Editing a two-helix minibinder against a Rhodococcus DUF3846 protein

The surface that the binder covered on its target, a DUF3846 domain-containing protein from Rhodococcus, was built from helices and the loops beside them. It mixed aromatic side chains with acidic and basic ones, and the 63-residue minibinder laid two helices across it. None of the designs was made or assayed, so every structure and binding effect here is a prediction.

Target sequence: MDEEVLDRGLNLAPHPETQVHPTREDTTMRSLVQVIVIPADPQFPAFKASIEKGDYRAYRKVVGGPFECIDLDDPNVTLFCNEEGKLIGGEFNPRATTLLWTSTPVWRGRDVICGDVVLAGQPDDEGSTTSVPEELITDIFRSETFLVEHKDPEDGEAELVAALHCDYWAALFEAIHLIDARRWEGTVRVVAA

Starting binder: MSEKEKEAKKAKLEEMKKSLEEGKKEREEILKSGKGDPKDIKLIIKAYEVFIKIVESQLKELD

Here is the predicted structure of the unmutated complex.
């Protein structure tokens, strides 16, 4: 086993230091939430993990410290990142930043995400995080063709543009440019074709 | 991929690269002006540089 890979994996790879509760066959679906980890280092893929409901220590472990939460409407997730990531010199996270800029265009070119990130579903009625939407899991890990959708903020009229790529992150990246080039002011999302 | 599809994809990628270069240039001008926190602006410039490299790699794959 290559120790250099394991050392780097402890911060960026889908390996055990960042997973307090590995998927267990004896745990009911109601006690686990499905999350997506987005390592800052792009050589490592985003990956799925299971975290016990309410176990915020797992989130802190992945992001490497106390976290801040950013709620996104589309996709409907909460993004967890290190609240001091830029101050402690955390590595720029291109995939998480692209997601932020597409979901919240006011931050495009004005803020960035650093460090490893966790996506979870937004809180339920009891205030606990939930699983990421199953559609997002499909989009990130299975879908091969995408459209970029813009909905007009006043009448909700949709415009759909074929994306160039077979990869969710690349399609999301293309969406940023469409927002600017088309001067889109409404909601934008990536949709599997 | 058809030749028509390849040409359309290349044209889109070049448009994306041009947009990113303009965004980077705007941030460089802000940095020169002394407005804002230079550490934050340098991180944003780095983000644009990473994004430009991604587009350049995709363009190379079409050659």
């Amino acid at each position: 086993m290559d120790e250099e890979v394991l050392d780097r994996g402890l911060n960026l790879a889908p390996h055990p230091e960042t997973q307090v509760h590995p998927t267990r066959e004896d745990t009911t679906m109601r006690s686990l939430v499905q999350v997506i980890v987005i390592p800052a280092d792009p050589q490592f893929p985003a990956f799925k993990a299971s975290i016990e409901k309410g176990d915020y220590r797992a989130y802190r472990k992945v992001v490497g410290g106390p976290f801040e939460c950013i709620d996104l409407d589309d996709p409907n997730v909460t993004l967890f990142c290190n609240e001091e990531g830029k101050l402690i010199g955390g590595e720029f996270n291109p995939r998480a930043t692209t997601l932020l800029w597409t979901s919240t265009p006011v931050w495009r070119g004005r803020d960035v995400i650093c460090g490893d990130v966790v996506l979870a579903g937004q809180p339920d009625d009891e205030g606990s995080t939930t699983s990421v939407p199953e559609e997002l899991i499909t989009d990130i890990f299975r879908s091969e063709t995408f459209l970029v959708e813009h909905k007009d903020p006043e009448d909700g009229e949709a415009e759909l543009v074929a994306a160039l790529h077979c990869d969710y992150w690349a399609a999301l990246f293309e969406a940023i440019h469409l927002i600017d080039a088309r001067r889109w002011e409404g909601t934008v999302r990536v949709v599997a074709a | 991929m058809s030749e028509k599809e390849k040409e359309a994809k290349k044209a889109k990628l070049e448009e994306m690269k041009k947009s990113l270069e303009e965004g980077k240039k705007e941030r460089e001008e802000i940095l020169k002006s002394g407005k804002g926190d230079p550490k934050d602006i340098k991180l944003i410039i780095k983000a644009y540089e990473v994004f430009i490299k991604i587009v350049e790699s995709q363009l190379k794959e079409l050659d």

At the start, the binder's first helix ran past target residues L164, F173, E174, H177 and D180 and reached G109 in a loop. Its second helix met target K86, F92, P94, W101, G109, R110 and F173. Each step below was compared with the reference, meaning the best design up to that point. Edits always refer to binder positions.

The first step made I44L in the second helix, and predicted affinity rose. Isoleucine had rested against target G109 and R110, whereas leucine lay against R110 and D111. Binder R27 also ceased to sit close to the like-charged target R110. Leucine branches farther from the backbone than isoleucine, and that shape may have suited the loop better. This variant became the reference.

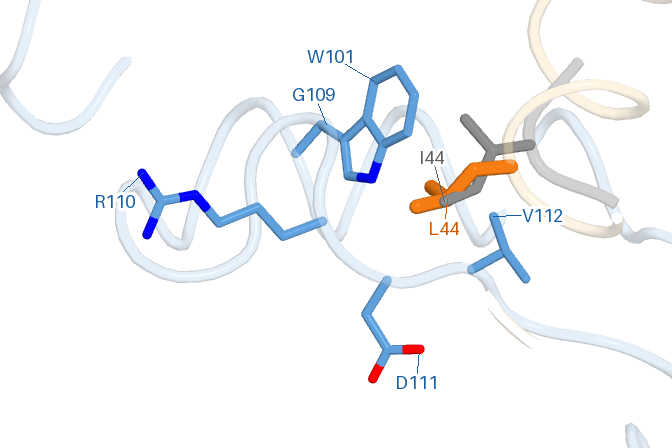
I44L beside target G109, R110 and D111, with the old side chain in gray, the new one in orange and target residues in blue. Dashes in these pictures mark polar contacts in a single prediction; some don't hold up in repeat predictions, and the text doesn't count them.

L20V, in the first helix, left predicted affinity about level. Leucine had only grazed target F173, while valine settled against it. New contacts appeared elsewhere, including binder L43 with target V112, but binder S19 lost its hydrogen bond to target D180, and binder I54 lost touch with F173. Gains and losses may have cancelled, and the reference kept L20.

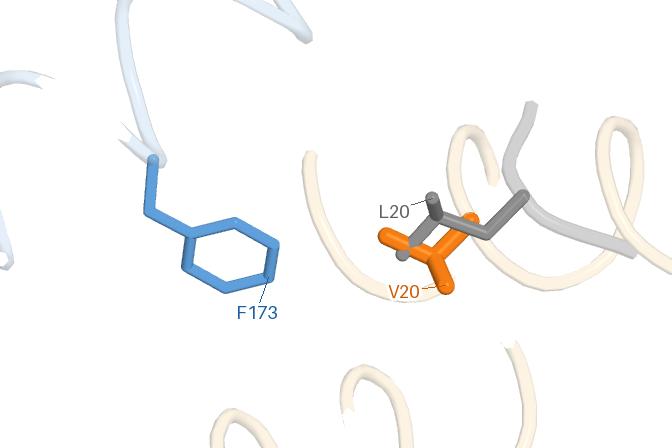
L20V beside target F173.

With L44Q and Q58F together, both in the second helix, predicted affinity fell sharply. The variant could not be placed reliably on the target, so its contacts were unknown. Glutamine put a polar amide where leucine had met target R110 and D111, and phenylalanine added bulk at a position with no stable contact. Either could have been responsible, and both were dropped.

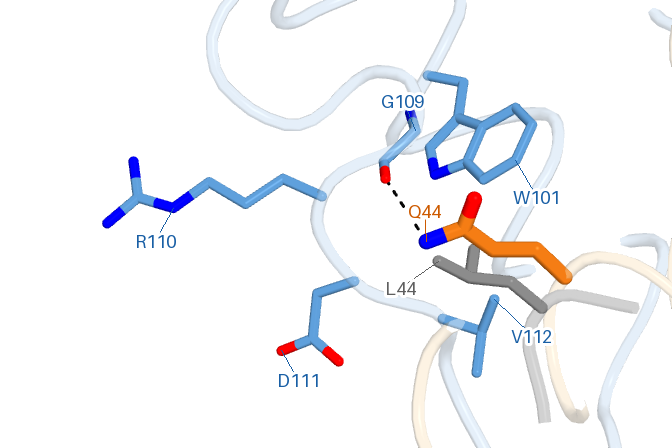
L44Q near target G109, R110 and D111.

The pair L44M and I54L came out far behind in the prediction. The reference's L44 had lain against the target loop and its I54 against target F173, but the variant had no dependable binding position. Both replacements were hydrophobic, which suggested that side-chain shape mattered at one or both sites. The reference stood.

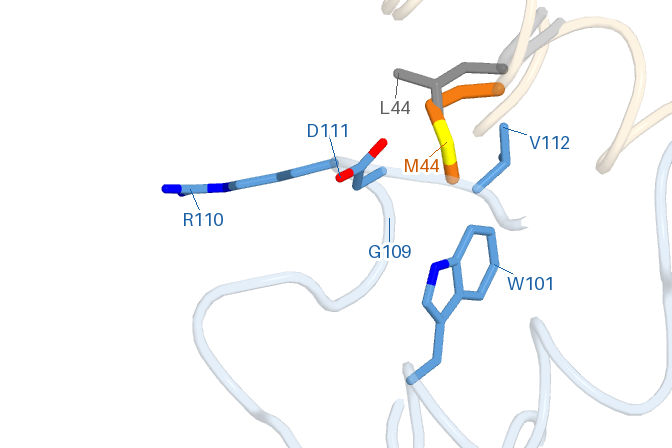
L44M near target R110 and D111, with the variant overlaid on the earlier design's pose.

Next came K12F in the first helix, which came out ahead in the prediction. Lysine had formed a salt bridge with target E174. Phenylalanine stayed against E174 and also reached target L178, while binder K9 took over the salt bridge. Binder E15 gained contact with target A181 and a salt bridge to R182. The design thus seemed to add hydrophobic contact without leaving E174 unpaired, and F12 was carried forward.

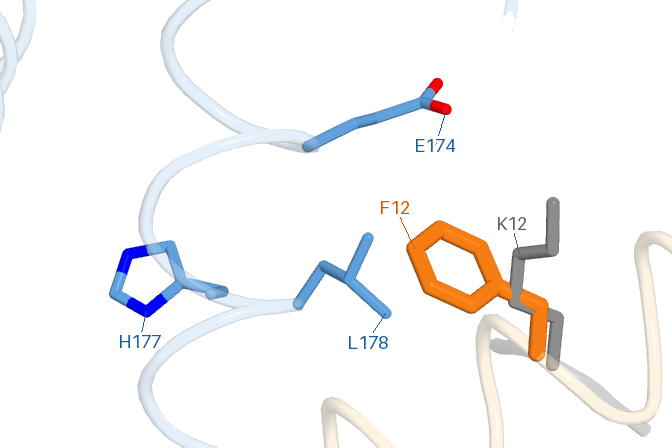
K12F among target E174, H177 and L178.

Predicted affinity rose with K39H and Q58M, at opposite ends of the second helix. K39 had held no lasting contact, whereas histidine hydrogen-bonded to the backbone of target K86. Q58 had merely brushed target E174, whereas methionine leaned on F173, a good partner for a flexible nonpolar chain. Either new contact could have helped, and both edits entered the reference.

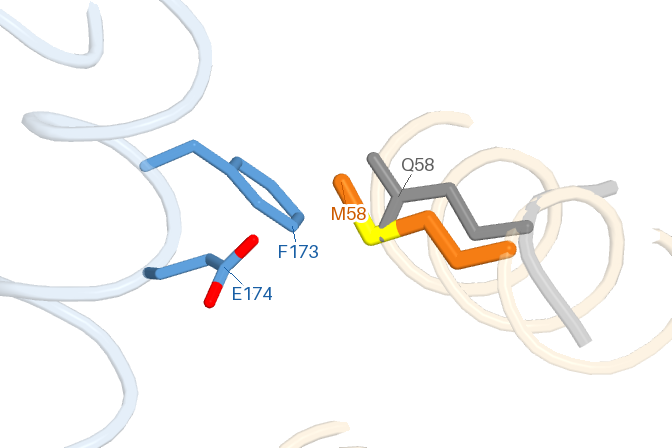
Q58M beside target F173 and E174.

M58R then made no appreciable difference to the prediction. Arginine gave up methionine's contact with target F173, lay against A170 and formed a salt bridge with E174. An exposed charge pair competes with water, so it may have been worth no more than the nonpolar contact it replaced. M58 stayed.

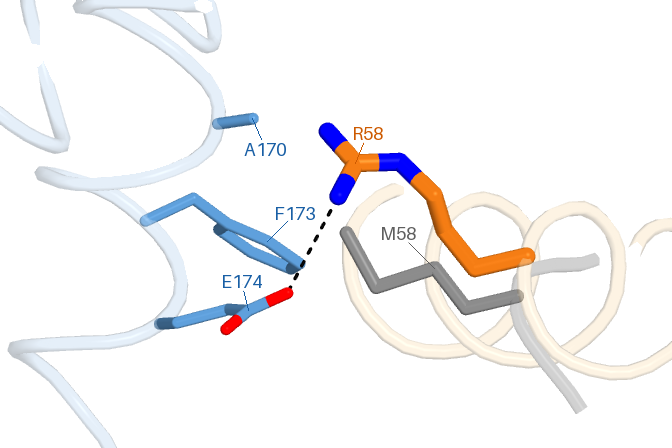
M58R with target A170, F173 and E174.

Combining F12L in the first helix with A47I in the second sent predicted affinity steeply down. No trustworthy complex emerged. Leucine offered less surface than the ring that had met target E174 and L178, while isoleucine needed more room than the alanine facing target F92. Lost contact and crowding were both plausible, and neither edit was kept.

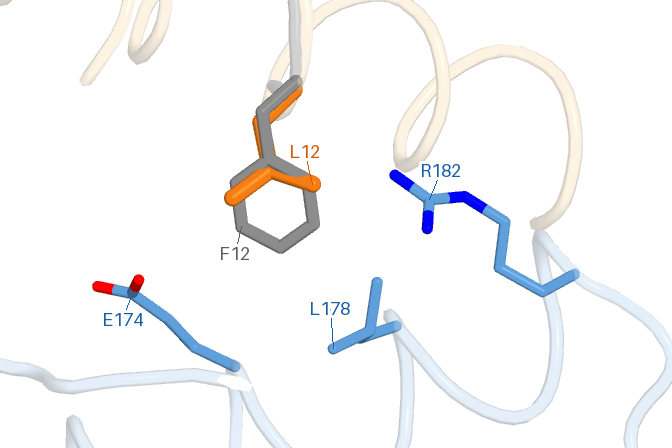
F12L near target E174, L178 and R182, with the variant overlaid on the earlier design's pose.

After D40E, in the second helix, predicted affinity was essentially unchanged. Aspartate had hardly reached target K86, and the longer glutamate formed a salt bridge with it. The cost of pulling two flexible, charged chains partly out of water may have offset their attraction. The reference retained D40.

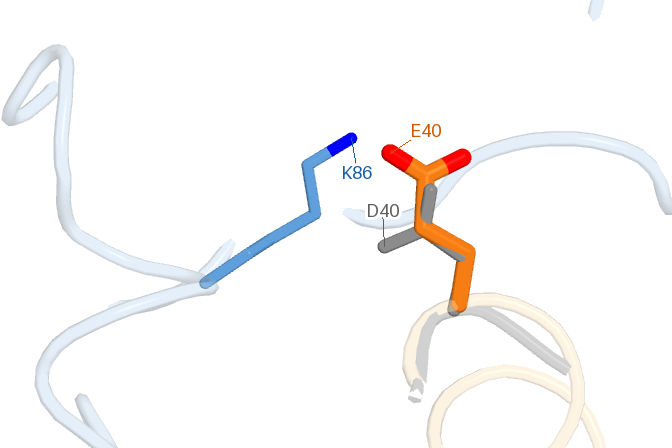
D40E beside target K86.

F51L, in the middle of the second helix, caused a large fall in predicted affinity. Phenylalanine had sat among target F92, P94, T97, W101 and F173. Leucine still touched the aromatic residues but no longer reached P94 or T97. Since this edit was made alone, it gave good evidence that hydrophobicity was not enough here, and that the site probably needed the broad, flat ring to fill it. F51 was retained.

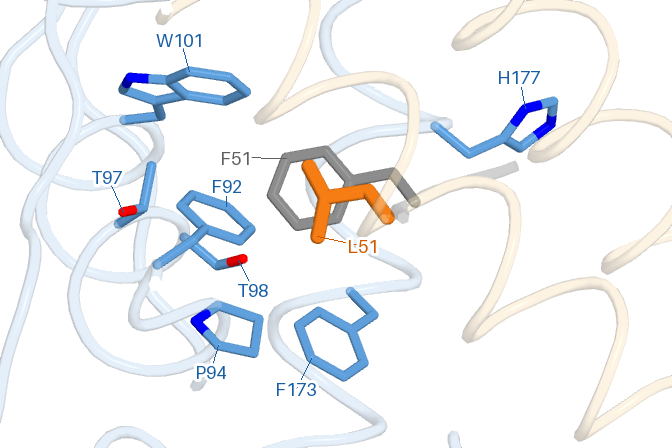
F51L surrounded by target F92, P94, T97, W101 and F173.

A variant carrying L44I and A47M finished far behind in the prediction. Its placement was too uncertain to read contacts from. L44I undid the earlier gain at the target loop, but the starting design had docked with isoleucine there. Suspicion therefore leaned toward the long methionine replacing alanine against target F92, although this step did not isolate it. Both edits were discarded.

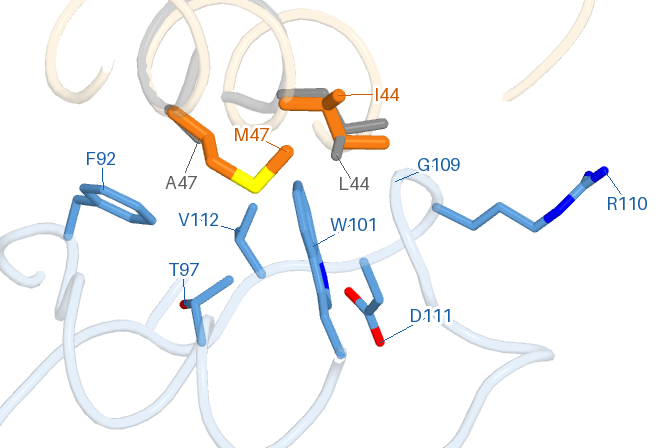
L44I and A47M near target F92, R110 and D111, with the variant overlaid on the earlier design's pose.

A47E was tried alone, and predicted affinity fell heavily. Alanine's methyl group had lain against target F92, while the glutamate variant found no reliable seat. Burying a carboxylate beside an aromatic ring would be costly. Tight space was another likely reason, and one that also fitted the isoleucine and methionine variants. Position 47 remained alanine.

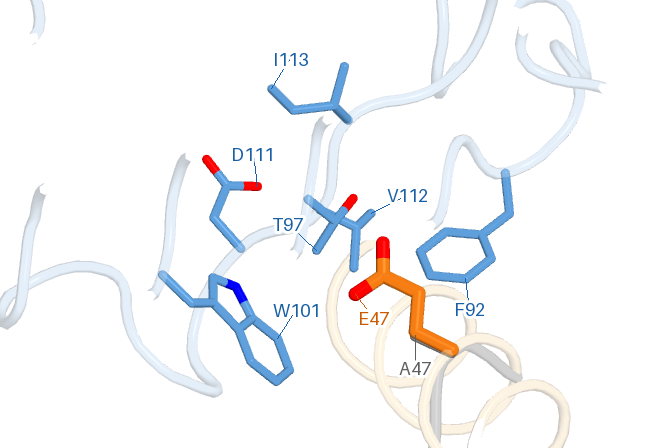
A47E near target F92, W101 and V112, with the variant overlaid on the earlier design's pose.

M16F and D40M, one in each helix, together came out ahead in the prediction. Phenylalanine kept methionine's contacts with target F173 and H177 and added I176. At position 40, methionine lay along target K86 and D111, where aspartate had made only glancing contact with K86. Binder M58 also picked up target E174. Broader nonpolar contact, including with the hydrocarbon stem of K86, probably helped, though the credit could not be divided. The pair became part of the reference.

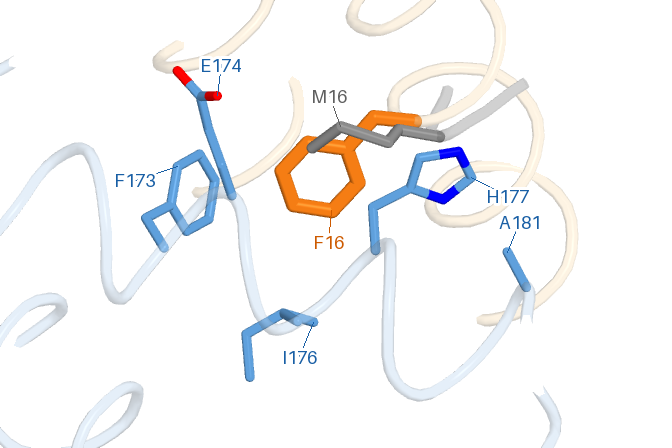
M16F among target F173, I176 and H177.

When F16V was paired with F51R, predicted affinity fell a long way. The resulting complex was too doubtful to interpret. Valine was much smaller than the ring that had met target F173, I176 and H177, and arginine brought a charge to the largely nonpolar site around F92 and W101. Given the F51L result, losing F51 might have been sufficient. Neither edit was adopted.

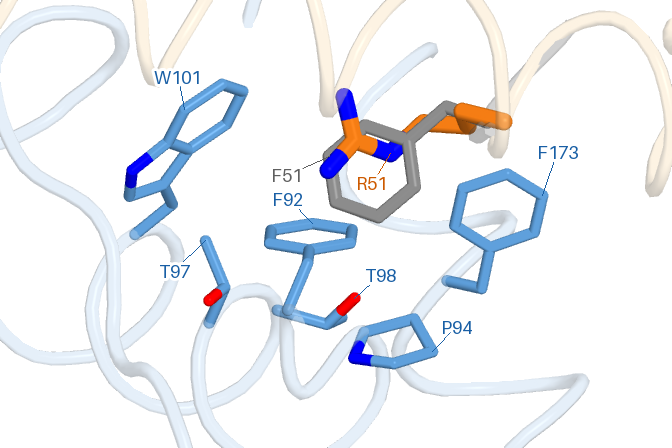
F51R near target F92, P94, W101 and F173, with the variant overlaid on the earlier design's pose.

E15S in the first helix with L44N in the second landed far behind in the prediction. The binder took up a different position. E15 had only skimmed target H177, and serine made no consistent contact. Asparagine lay against target P42, in place of leucine's contacts with G109, R110 and D111. A small polar residue may have held that loop poorly, but the two edits were not separated. The reference was unchanged.

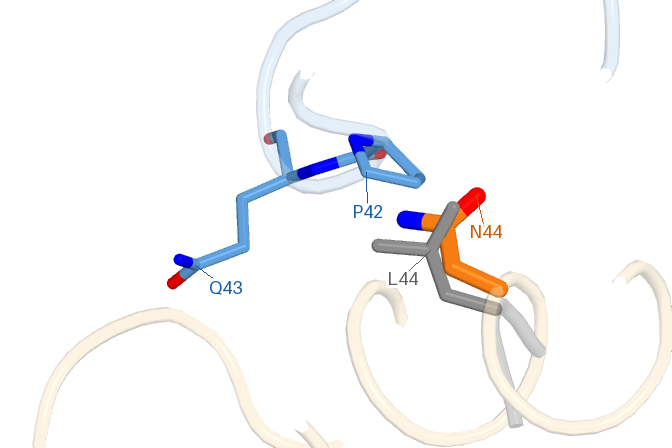
L44N beside target P42 and Q43, with the earlier binder overlaid on the variant's pose.

For F16W with I54R, the fall in predicted affinity was large. Tryptophan kept target F173 and H177 but traded I176 for E174, and arginine kept F173 but lost P94. Some contacts appeared elsewhere, yet binder K9 lost its salt bridge, binder M58 left target E174, and binder F51 shifted from target T97 to T98. The bulkier ring, the charge beside a nonpolar patch, or both may have disturbed the fit. Both were set aside.

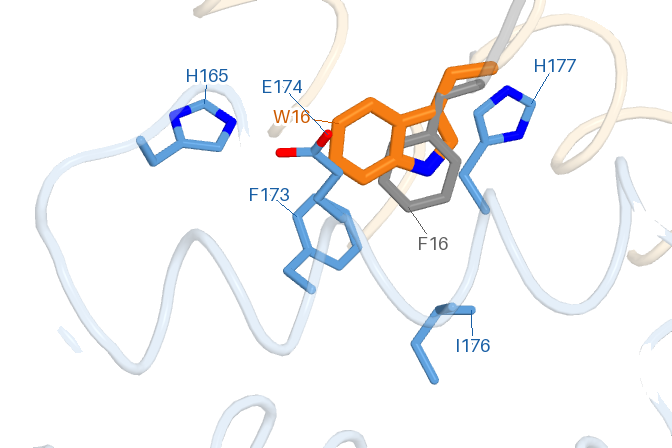
F16W among target F173, E174, I176 and H177.

F12H and E15Q, both in the first helix, came out well behind, with a large loss of predicted affinity. The binder docked differently. Histidine met target L164 and H165 and hydrogen-bonded to the H165 backbone, replacing phenylalanine's contacts with E174, H177 and L178. Glutamine lost glutamate's faint touch on H177. The more polar ring may have suited the original site less well, though E15Q could have contributed. Neither was carried forward.

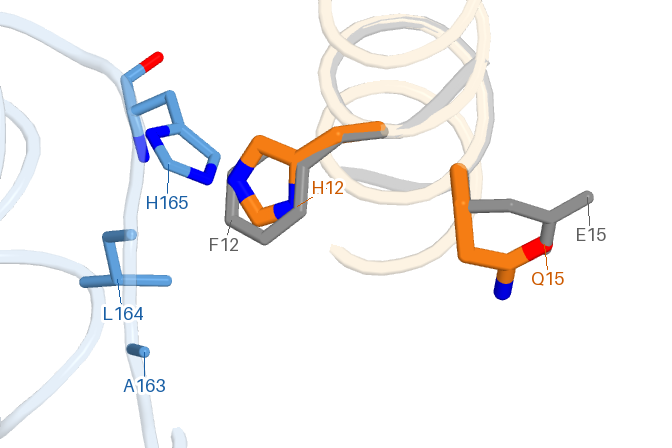
F12H and E15Q with target A163, L164 and H165, the earlier binder overlaid on the variant's pose.

The best design overall was the reference established by M16F and D40M, which also carried K12F, K39H, I44L and Q58M. It came out far ahead of the starting binder in the prediction, with a confidently modelled interface.

Final binder: MSEKEKEAKKAFLEEFKKSLEEGKKEREEILKSGKGDPHMIKLLIKAYEVFIKIVESMLKELD

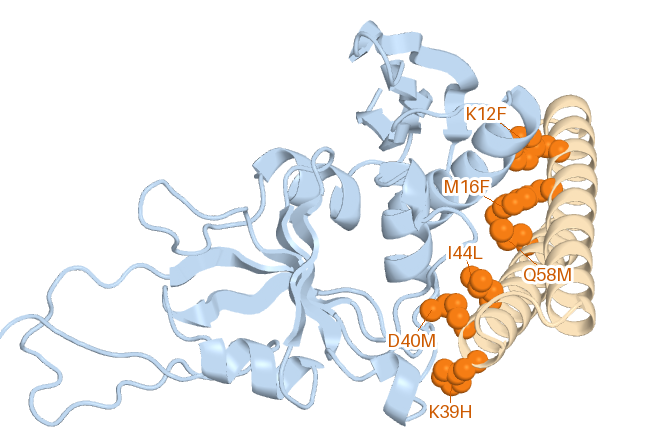
The whole final complex, with the target in pale blue, the binder in pale orange and side chains that differ from the start as orange spheres.

Against this target, the predictions favored a closely fitted hydrophobic center on the binder's second helix. That meant phenylalanine at 51 among target F92, P94, T97, W101 and F173, a small alanine at 47 against F92, and leucine at 44 on the G109 to D111 loop. Binder Y48, V50, I54 and V55 completed this face, though none was varied alone. On the first helix, the predictions favored phenylalanine at 12 against target E174, H177 and L178, with binder K9 supplying the salt bridge to E174.

Support for the other choices came from paired edits: phenylalanine at 16 beside target F173 and I176, histidine at 39 and methionine at 40 beside K86, and methionine at 58 beside F173, where arginine served about as well. Extra salt bridges from positions 40 and 58 brought no predicted gain. The clearest things to avoid were shrinking F51 and putting a larger, charged residue at 47. With less certainty, the predictions also argued against polar residues at 44 or 54 and against replacing the phenylalanines at 12 and 16.